User: The target is archaeal large ribosomal subunit protein eL33: MKGAVISIRRGLKRQYPNQAILVIKGVNSFNEACRLIGRKVILTLNSNKRIIGKIIRAHGKKGKVIARFRKPLPGQVIGTKVEIL

The starting antibody Fv is: VH: EVQLVESGGGLVQPGGSLRLSCAASGFNVSDYNMSWVRQAPGKGLEWVSLIFSIDIIFYADSVKGRFIISRDNSKNTLYLQMNSLRAEDTAVYYCARLGGGMSMAVWGQGTTVTVSS VL: DIQLTQSPSFLSASVGDRVTITCRASQGVSYSLAWYQQKPGKAPKLLIYGAKNLHSGVPSRFSGSGSGTEFKLTISSLQPEDFATYYCQQFDYDRGFTFGQGTRLEIK

Computed backbone of the complex, before any changes:
């Protein structure tokens, strides 16, 4: 299952630098997004380093999700492909 | 060498259609996020459409329902089908390859579209 | 929509001057903001990505800074070839890309 990082999560007063908002190919509704909670996410950097994360919740009504990664994410990852297992 | 070359611009009447092409060399269009950006005469840059390497597509509100972005990986070419053209669509149209942070690192030279009665 | 407002819209300066162009977002933007240079009749060129990273081949007199809603492009010592219009750009998934209205820099 393929997706992309579209944003690094921000709150009003704080940042969540290890959390990203993902878009996922073929996932277009809240209910579809909810079914993916708990799935493993692999982010591959341009250096071929891999950062592992997990889908922790649906985000909005259009099939986006929030994933939590084991490491803080640099802003350059926005637009990068991810694999959902 | 990485290069983008737009073509297909021209003069068209309101309500008409045009298809723009963006031929890529030095890389595969299937591997990158790609975008169309336009610039009306004497005006600033305006984003038009985006296609992710995973084939997820976005449009500016001003073109939704009228423009269709696509690519043909066998021809290594990005397309913009423009339908129901309006005078406000008059612009130079650029294609761009996205890099880190969704920056537009590679641009074509542009192709001019004029929509006039 | 996220608006990007550049200030100033027009700037006239002498060779050797330090100039700063400000880009303000109507809301907090992503961690990445880009700056472009465009000369008359030419396509834009990327200068800065990720708010502060110099793109390959760009002279070191260009630098970027800022975060949140305010970003700056600085030219430390203006050169004659820096006559151009400069644009900032952000990306938002829901609204796509937004460009600033541009800053036209003329050399005295």
């Amino acid at each position: 299952m393929k997706g992309a990082v579209i944003s690094i999560r921000r709150g009003l007063k704080r940042q969540y630098p290890n959390q990203a908002i993902l878009v996922i190919k073929g996932v277009n509704s809240f209910n579809e997004a909810c079914r993916l909670i708990g799935r493993k996410v692999i982010l591959t950097l341009n250096s071929n380093k891999r950062i592992i994360g997990k889908i922790i919740r649906a985000h909005g009504k259009k099939g986006k999700v929030i994933a939590r990664f084991r490491k803080p994410l640099p802003g350059q990852v926005i637009g990068t492909k991810v694999e959902i297992l | 060498e990485v290069q983008l070359v737009e073509s297909g611009g021209g003069l068209v009447q309101p309500g008409g259609s045009l298809r723009l092409s963006c031929a890529a060399s030095g890389f595969n269009v299937s591997d990158y996020n790609m975008s169309w950006v336009r610039q009306a005469p004497g005006k600033g840059l305006e984003w038009v459409s985006l296609i992710f390497s995973i084939d997820i597509i976005f449009y500016a509100d001003s073109v939704k329902g009228r423009f269709i972005i696509s690519r043909d990986n066998s021809k290594n070419t990005l397309y913009l089908q423009m339908n129901s053209l309006r005078a406000e669509d008059t612009a130079v149209y650029y294609c761009a390859r996205l890099g880190g942070g969704m920056s537009m690192a590679v641009w074509g030279q542009g192709t001019t579209v004029t929509v006039s009665s | 929509d996220i608006q990007l407002t550049q200030s100033p819209s027009f700037l006239s300066a002498s060779v050797g001057d330090r100039v700063t162009i400000t880009c303000r977002a109507s809301q907090g933007v992503s961690y990445s903001l880009a700056w472009y240079q465009q000369k008359p009749g030419k396509a834009p060129k990327l200068l800065i990505y990720g708010a502060k990273n110099l793109h390959s081949g760009v002279p070191s007199r260009f630098s970027g800074s800022g975060s949140g809603t305010e970003f700056k492009l600085t030219i430390s010592s203006l050169q004659p070839e820096d006559f151009a219009t400069y644009y900032c750009q952000q990306f938002d998934y829901d609204r796509g890309f937004t460009f600033g209205q541009g800053t036209r820099l003329e050399i005295k």

Where do they meet?

Expert: Every structure and binding outcome here is computed, not measured. Numbering is sequential along each chain; binder residues are marked heavy or light, and all others are the target's.

CDR-H2 covers the target's strand residues K2, G3, A4, V23 and K81, and pairs with K25. CDR-H3 meets Q76, I78 and G79, while heavy N33 in CDR-H1 hydrogen-bonds to the G79 backbone. CDR-L3 reaches I6, K64 and I78, and CDR-L1 reaches I8, Q15 and G75. This Fv is the initial working design, against which edits are compared.

User: What happens with light S30N, Y49L and F91R?

Expert: Together they are predicted to be harmless but no help, so the working design stays. In CDR-L3, light F91 rests against I78, whereas arginine only grazes I6 and I78. Framework light L49 loses the tyrosine's contact with Q76, and light N30 in CDR-L1 is peripheral. Those contacts appear dispensable in this combination.

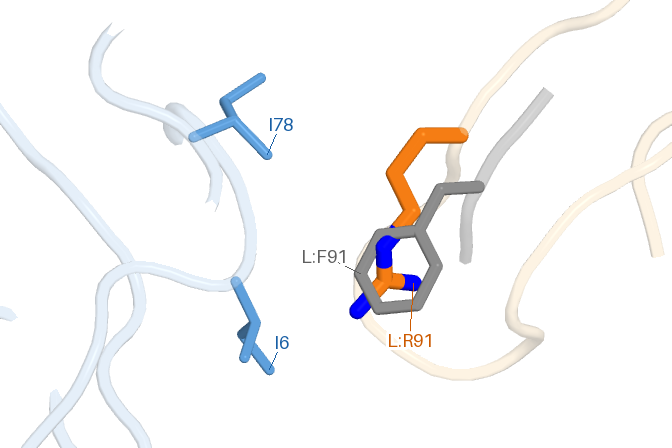
Light F91R near I6 and I78, with the old side chain gray, the new one orange and target residues blue. These views use one predicted model apiece and draw its polar contacts as dashes; the text counts only contacts that most of the models share.

User: How about heavy I54L and G100K with light Y31S?

Expert: That set comes out far behind in the prediction and is dropped. In CDR-H2, heavy I54 lies against K2, G3, A4 and K81; leucine, branching farther from the backbone, misses A4. Serine gives up light Y31's packing in CDR-L1 and its hydrogen bond to Q15. Heavy K100 in CDR-H3 merely brushes Q76, as glycine does. Either loss could matter.

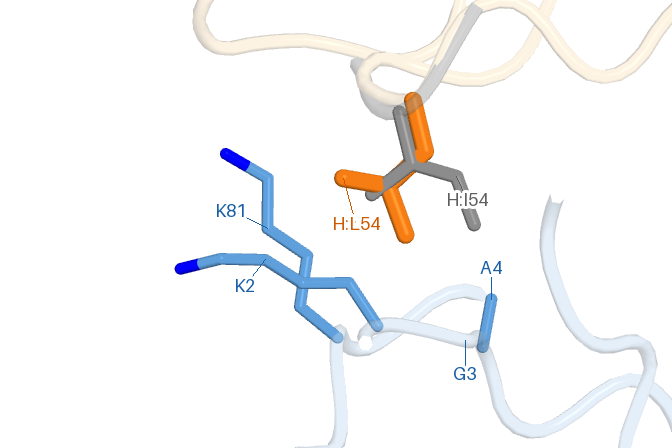
Heavy I54L beside K2, G3, A4 and K81.

User: And heavy I54Y with light N53M and Y93I?

Expert: The variant ranks far lower and is discarded. It has no reliable modelled pose, so contacts cannot explain the result. It replaces heavy I54 and CDR-L3's light Y93, which packs against I6 and K64, along with light N53, a marginal CDR-L2 neighbour of Q76.

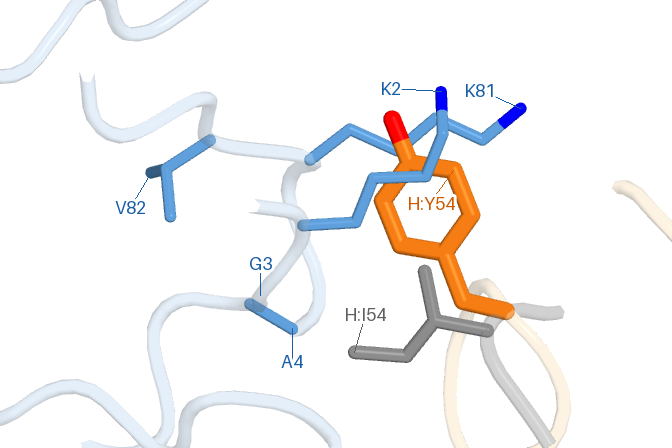
Heavy I54Y with K2, G3, A4, K81 and V82.

User: What do heavy S53A and I54W do?

Expert: They are expected to reduce affinity sharply and are not kept. Heavy A53 settles against K81, and tryptophan adds hydrogen bonds to G3 and K25 but misses A4. The heavy D55 salt bridge to K25 disappears, as do CDR-H3's backbone bond to Q76 and packing on G79. The bulky ring may displace the heavy chain.

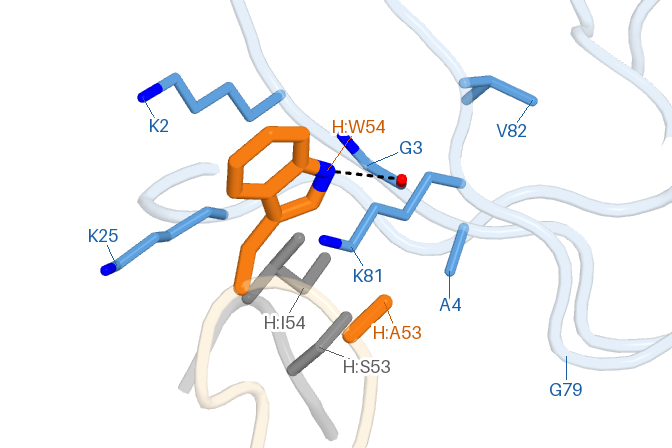
Heavy I54W and S53A amid K2, G3, A4, K25, G79, K81 and V82.

User: What about heavy I54E with light Y93F?

Expert: This pair falls far behind in the prediction, leaving the working design unchanged. No trustworthy pose emerges to explain it. Light Y93F removes only a hydroxyl, while glutamate puts a charge where isoleucine covers small, nonpolar G3 and A4. That makes heavy I54E the likelier cause, though it is not isolated.

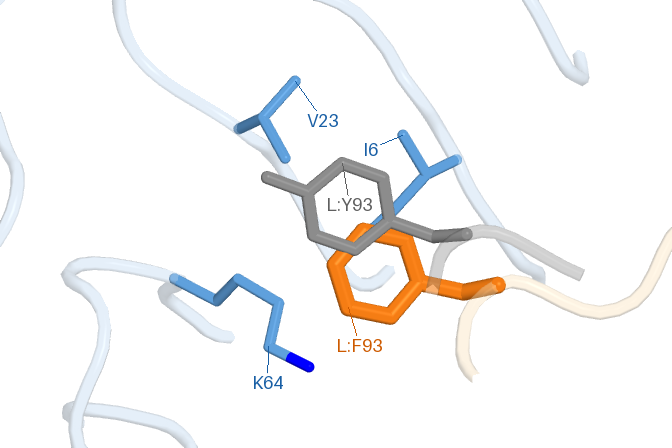
Light Y93F near I6, V23 and K64.

User: How does the round with light S30G, Y93D and D94E go?

Expert: It comes out ahead in the prediction and becomes the working design. Light D93 keeps the tyrosine's contact with I6, adds S7, and holds K64 through a salt bridge and a backbone hydrogen bond. Light position 94 gives up its own bridge to K64, and light G30 only skims R10. An acid at light 93 may be better placed for that lysine, but the edits share the credit.

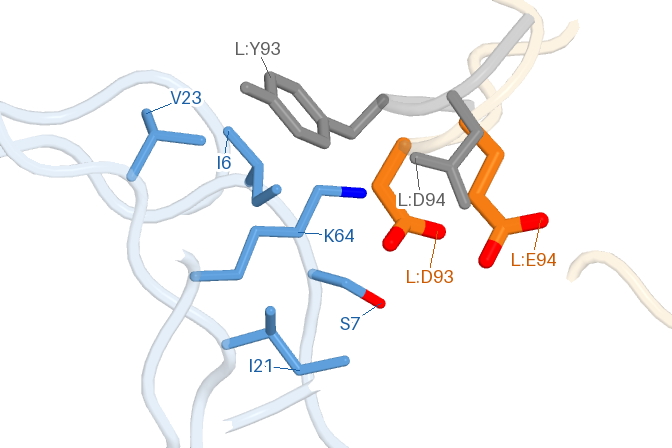
Light Y93D and D94E beside I6, S7, I21, V23 and K64.

User: What follows from heavy I56A and G101N?

Expert: They are predicted to be harmful and are left out. Shortening heavy I56 in CDR-H2 preserves contact with V23 but loses I24 and K25. In CDR-H3, asparagine trades the glycine's backbone bond to Q76 for side-chain packing there and a hydrogen bond to the G75 backbone. Light F91 also leaves I78. The new polar contact may not repay the lost packing.

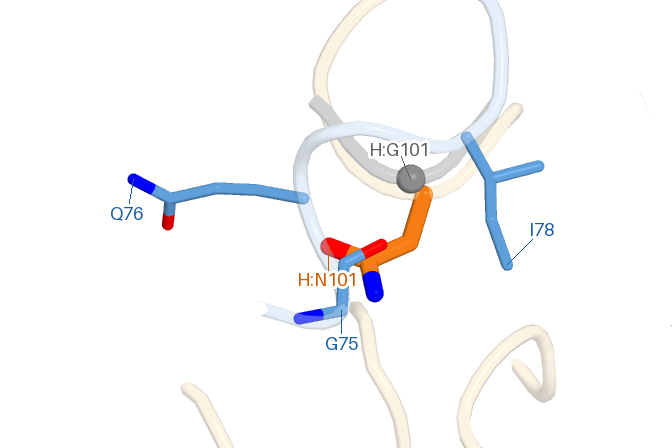
Heavy G101N next to G75, Q76 and I78.

User: And heavy D55W alone?

Expert: It ranks far lower, so aspartate stays. Tryptophan can lie against K25 but cannot form the salt bridge, and heavy I56 loses I24. This single edit suggests that CDR-H2 needs a compact, negatively charged partner for K25.

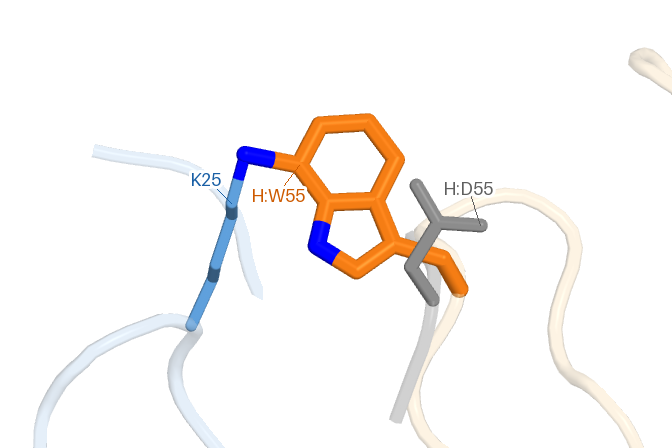
Heavy D55W facing K25.

User: What about heavy F58Y and G101I with light R95T?

Expert: The prediction puts them behind, and they are set aside. Heavy I101 replaces the backbone bond to Q76 with packing against G75, Q76 and I78, while light F91 loses I78. Heavy Y58 in CDR-H2 comes just within reach of V23 and K64, and light position 95 in CDR-L3 makes no lasting contact either way. The contacts single out no culprit.

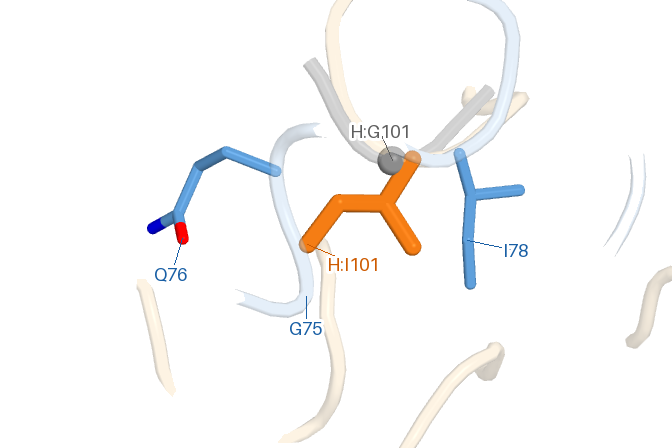
Heavy G101I against G75, Q76 and I78.

User: What if light D93Y restores the tyrosine?

Expert: That is expected to reduce affinity, and light D93 remains. The ring touches I6, S7, I21 and K64 and hydrogen-bonds to H59, but forfeits the salt bridge and backbone bond to K64. Here those polar links seem worth more than broader packing.

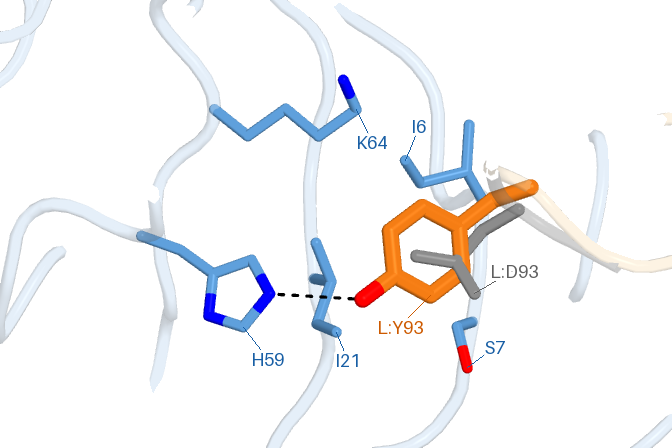
Light D93Y among I6, S7, I21, H59 and K64.

User: And light D93E?

Expert: It ranks about level and is not adopted. Glutamate retains I6, S7 and the backbone bond to K64, while the salt bridge passes to light E94. Apparently either neighbouring acid can supply the charge.

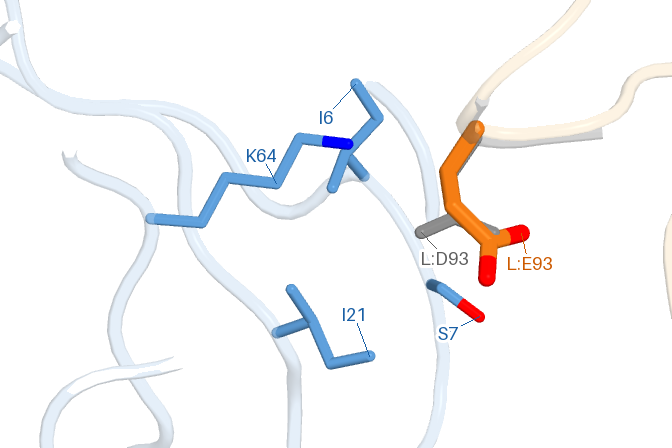
Light D93E with I6, S7, I21 and K64.

User: How do heavy S53N and light F91S fare?

Expert: They are predicted to be very harmful and are dropped. Heavy N53 gains contact with K81, but serine hardly reaches I6 or I78. Light D93 loses I6, S7 and its backbone bond to K64, despite new contacts from its neighbours. Since arginine at light 91 is tolerated in the first round, bulk there may support CDR-L3, though heavy S53N could also be responsible.

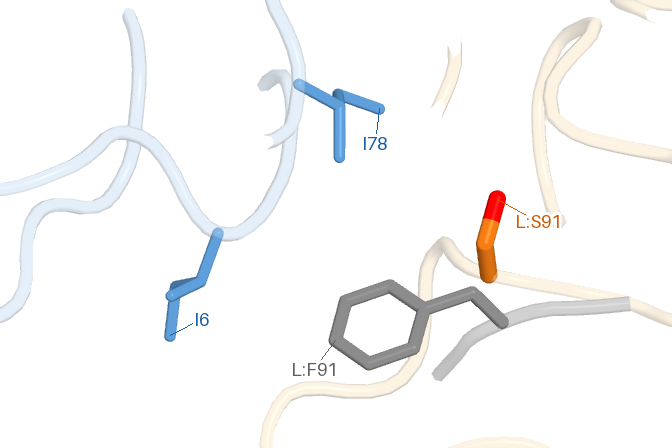
Light F91S near I6 and I78.

User: What about heavy I56S with light D93T?

Expert: This combination ranks far lower and is not carried forward. Heavy S56 keeps only V23, and heavy I54 shifts toward V23 and off K2. Light T93 holds I6 but loses S7 and both links to K64. Light D92 and E94 form salt bridges with R10 and K64, so charge pairing alone seems insufficient.

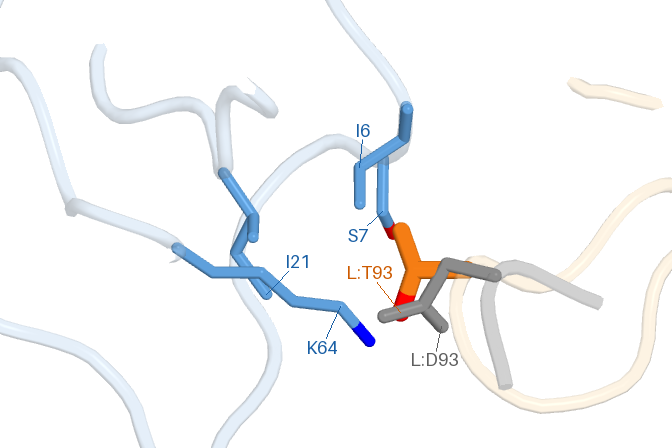
Light D93T beside I6, S7, I21 and K64.

User: What does light G96L do?

Expert: It is predicted to be helpful and joins the working design. Glycine at this CDR-L3 position makes no consistent target contact; leucine just brushes I6, while heavy F52 loses its contact there. That hardly explains the gain. Leucine might stiffen the loop or fill space between the chains.

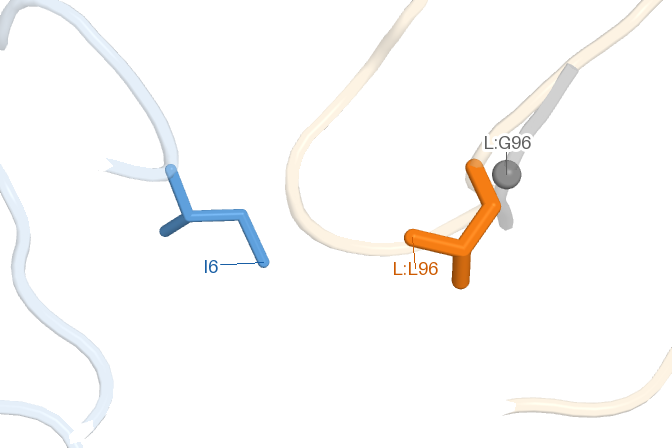
Light G96L near I6.

User: And heavy I56V with G101I?

Expert: The pair ranks higher and is kept. Heavy G101 by now only skirts G75, Q76 and I78, and isoleucine packs against them all. Valine holds V23 while releasing I24 and K25, so losing those contacts cannot alone explain the alanine and serine rounds. Heavy F52 regains I6 and light D92 pairs with R10, although light D93 loses its salt bridge and framework heavy K64 nears the like-charged target K62. Filling the space beside I78 plausibly helps, but heavy G101I also appears in a losing set, so context matters.

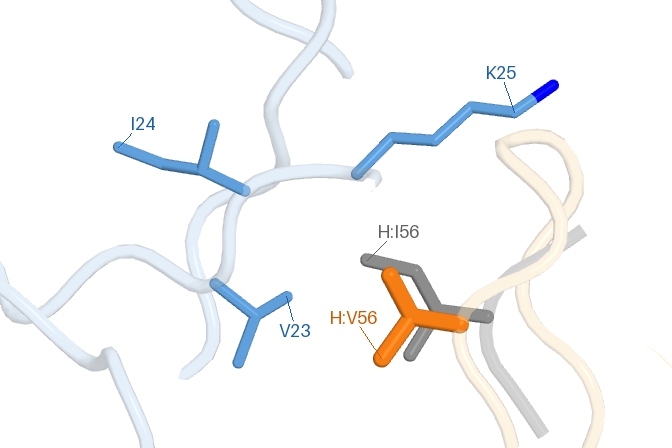
Heavy I56V beside V23, I24 and K25.

User: Which design is best overall?

Expert: This one, which carries light S30G, Y93D, D94E and G96L plus heavy I56V and G101I. It ranks far above the start, with a confidently predicted interface.

Its sequence is: VH: EVQLVESGGGLVQPGGSLRLSCAASGFNVSDYNMSWVRQAPGKGLEWVSLIFSIDVIFYADSVKGRFIISRDNSKNTLYLQMNSLRAEDTAVYYCARLGGIMSMAVWGQGTTVTVSS VL: DIQLTQSPSFLSASVGDRVTITCRASQGVGYSLAWYQQKPGKAPKLLIYGAKNLHSGVPSRFSGSGSGTEFKLTISSLQPEDFATYYCQQFDDERLFTFGQGTRLEIK

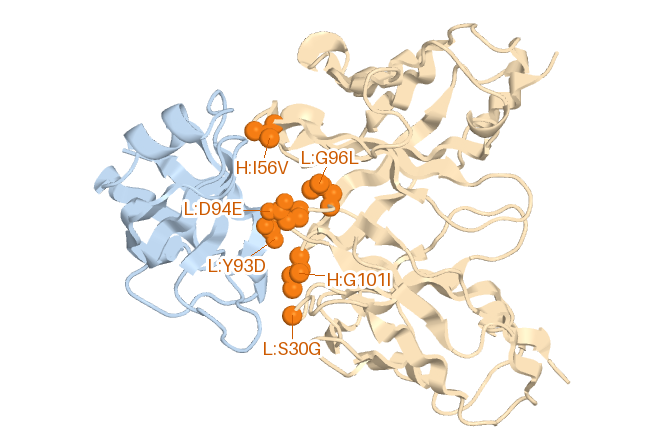
The whole final complex, with the target pale blue, the binder pale orange and side chains that differ from the start as orange spheres.

User: What does this target want from a binder?

Expert: The predictions favor nonpolar packing flanked by acids that meet the target's basic residues. In CDR-H2, that means heavy I54 over G3 and A4, heavy D55 paired with K25, a branched hydrophobic residue at heavy 56 against V23, and aromatic heavy F52 and F58 by I6. Heavy I101 and M102 cover the patch around I78, with heavy N33 bonding to the G79 backbone. In CDR-L3, they favor a large residue at light 91, leucine at light 96, light D92 near R10, and aspartate or glutamate at light 93, whose backbone bonds to K64.

The clearest things to avoid are tryptophan at heavy 55 and tyrosine at light 93, each predicted to be harmful alone. Replacing heavy I54 or S53, shrinking heavy 56 to alanine or serine, and putting serine at light 31 or 91 also look unfavorable, though that evidence comes only from combined edits.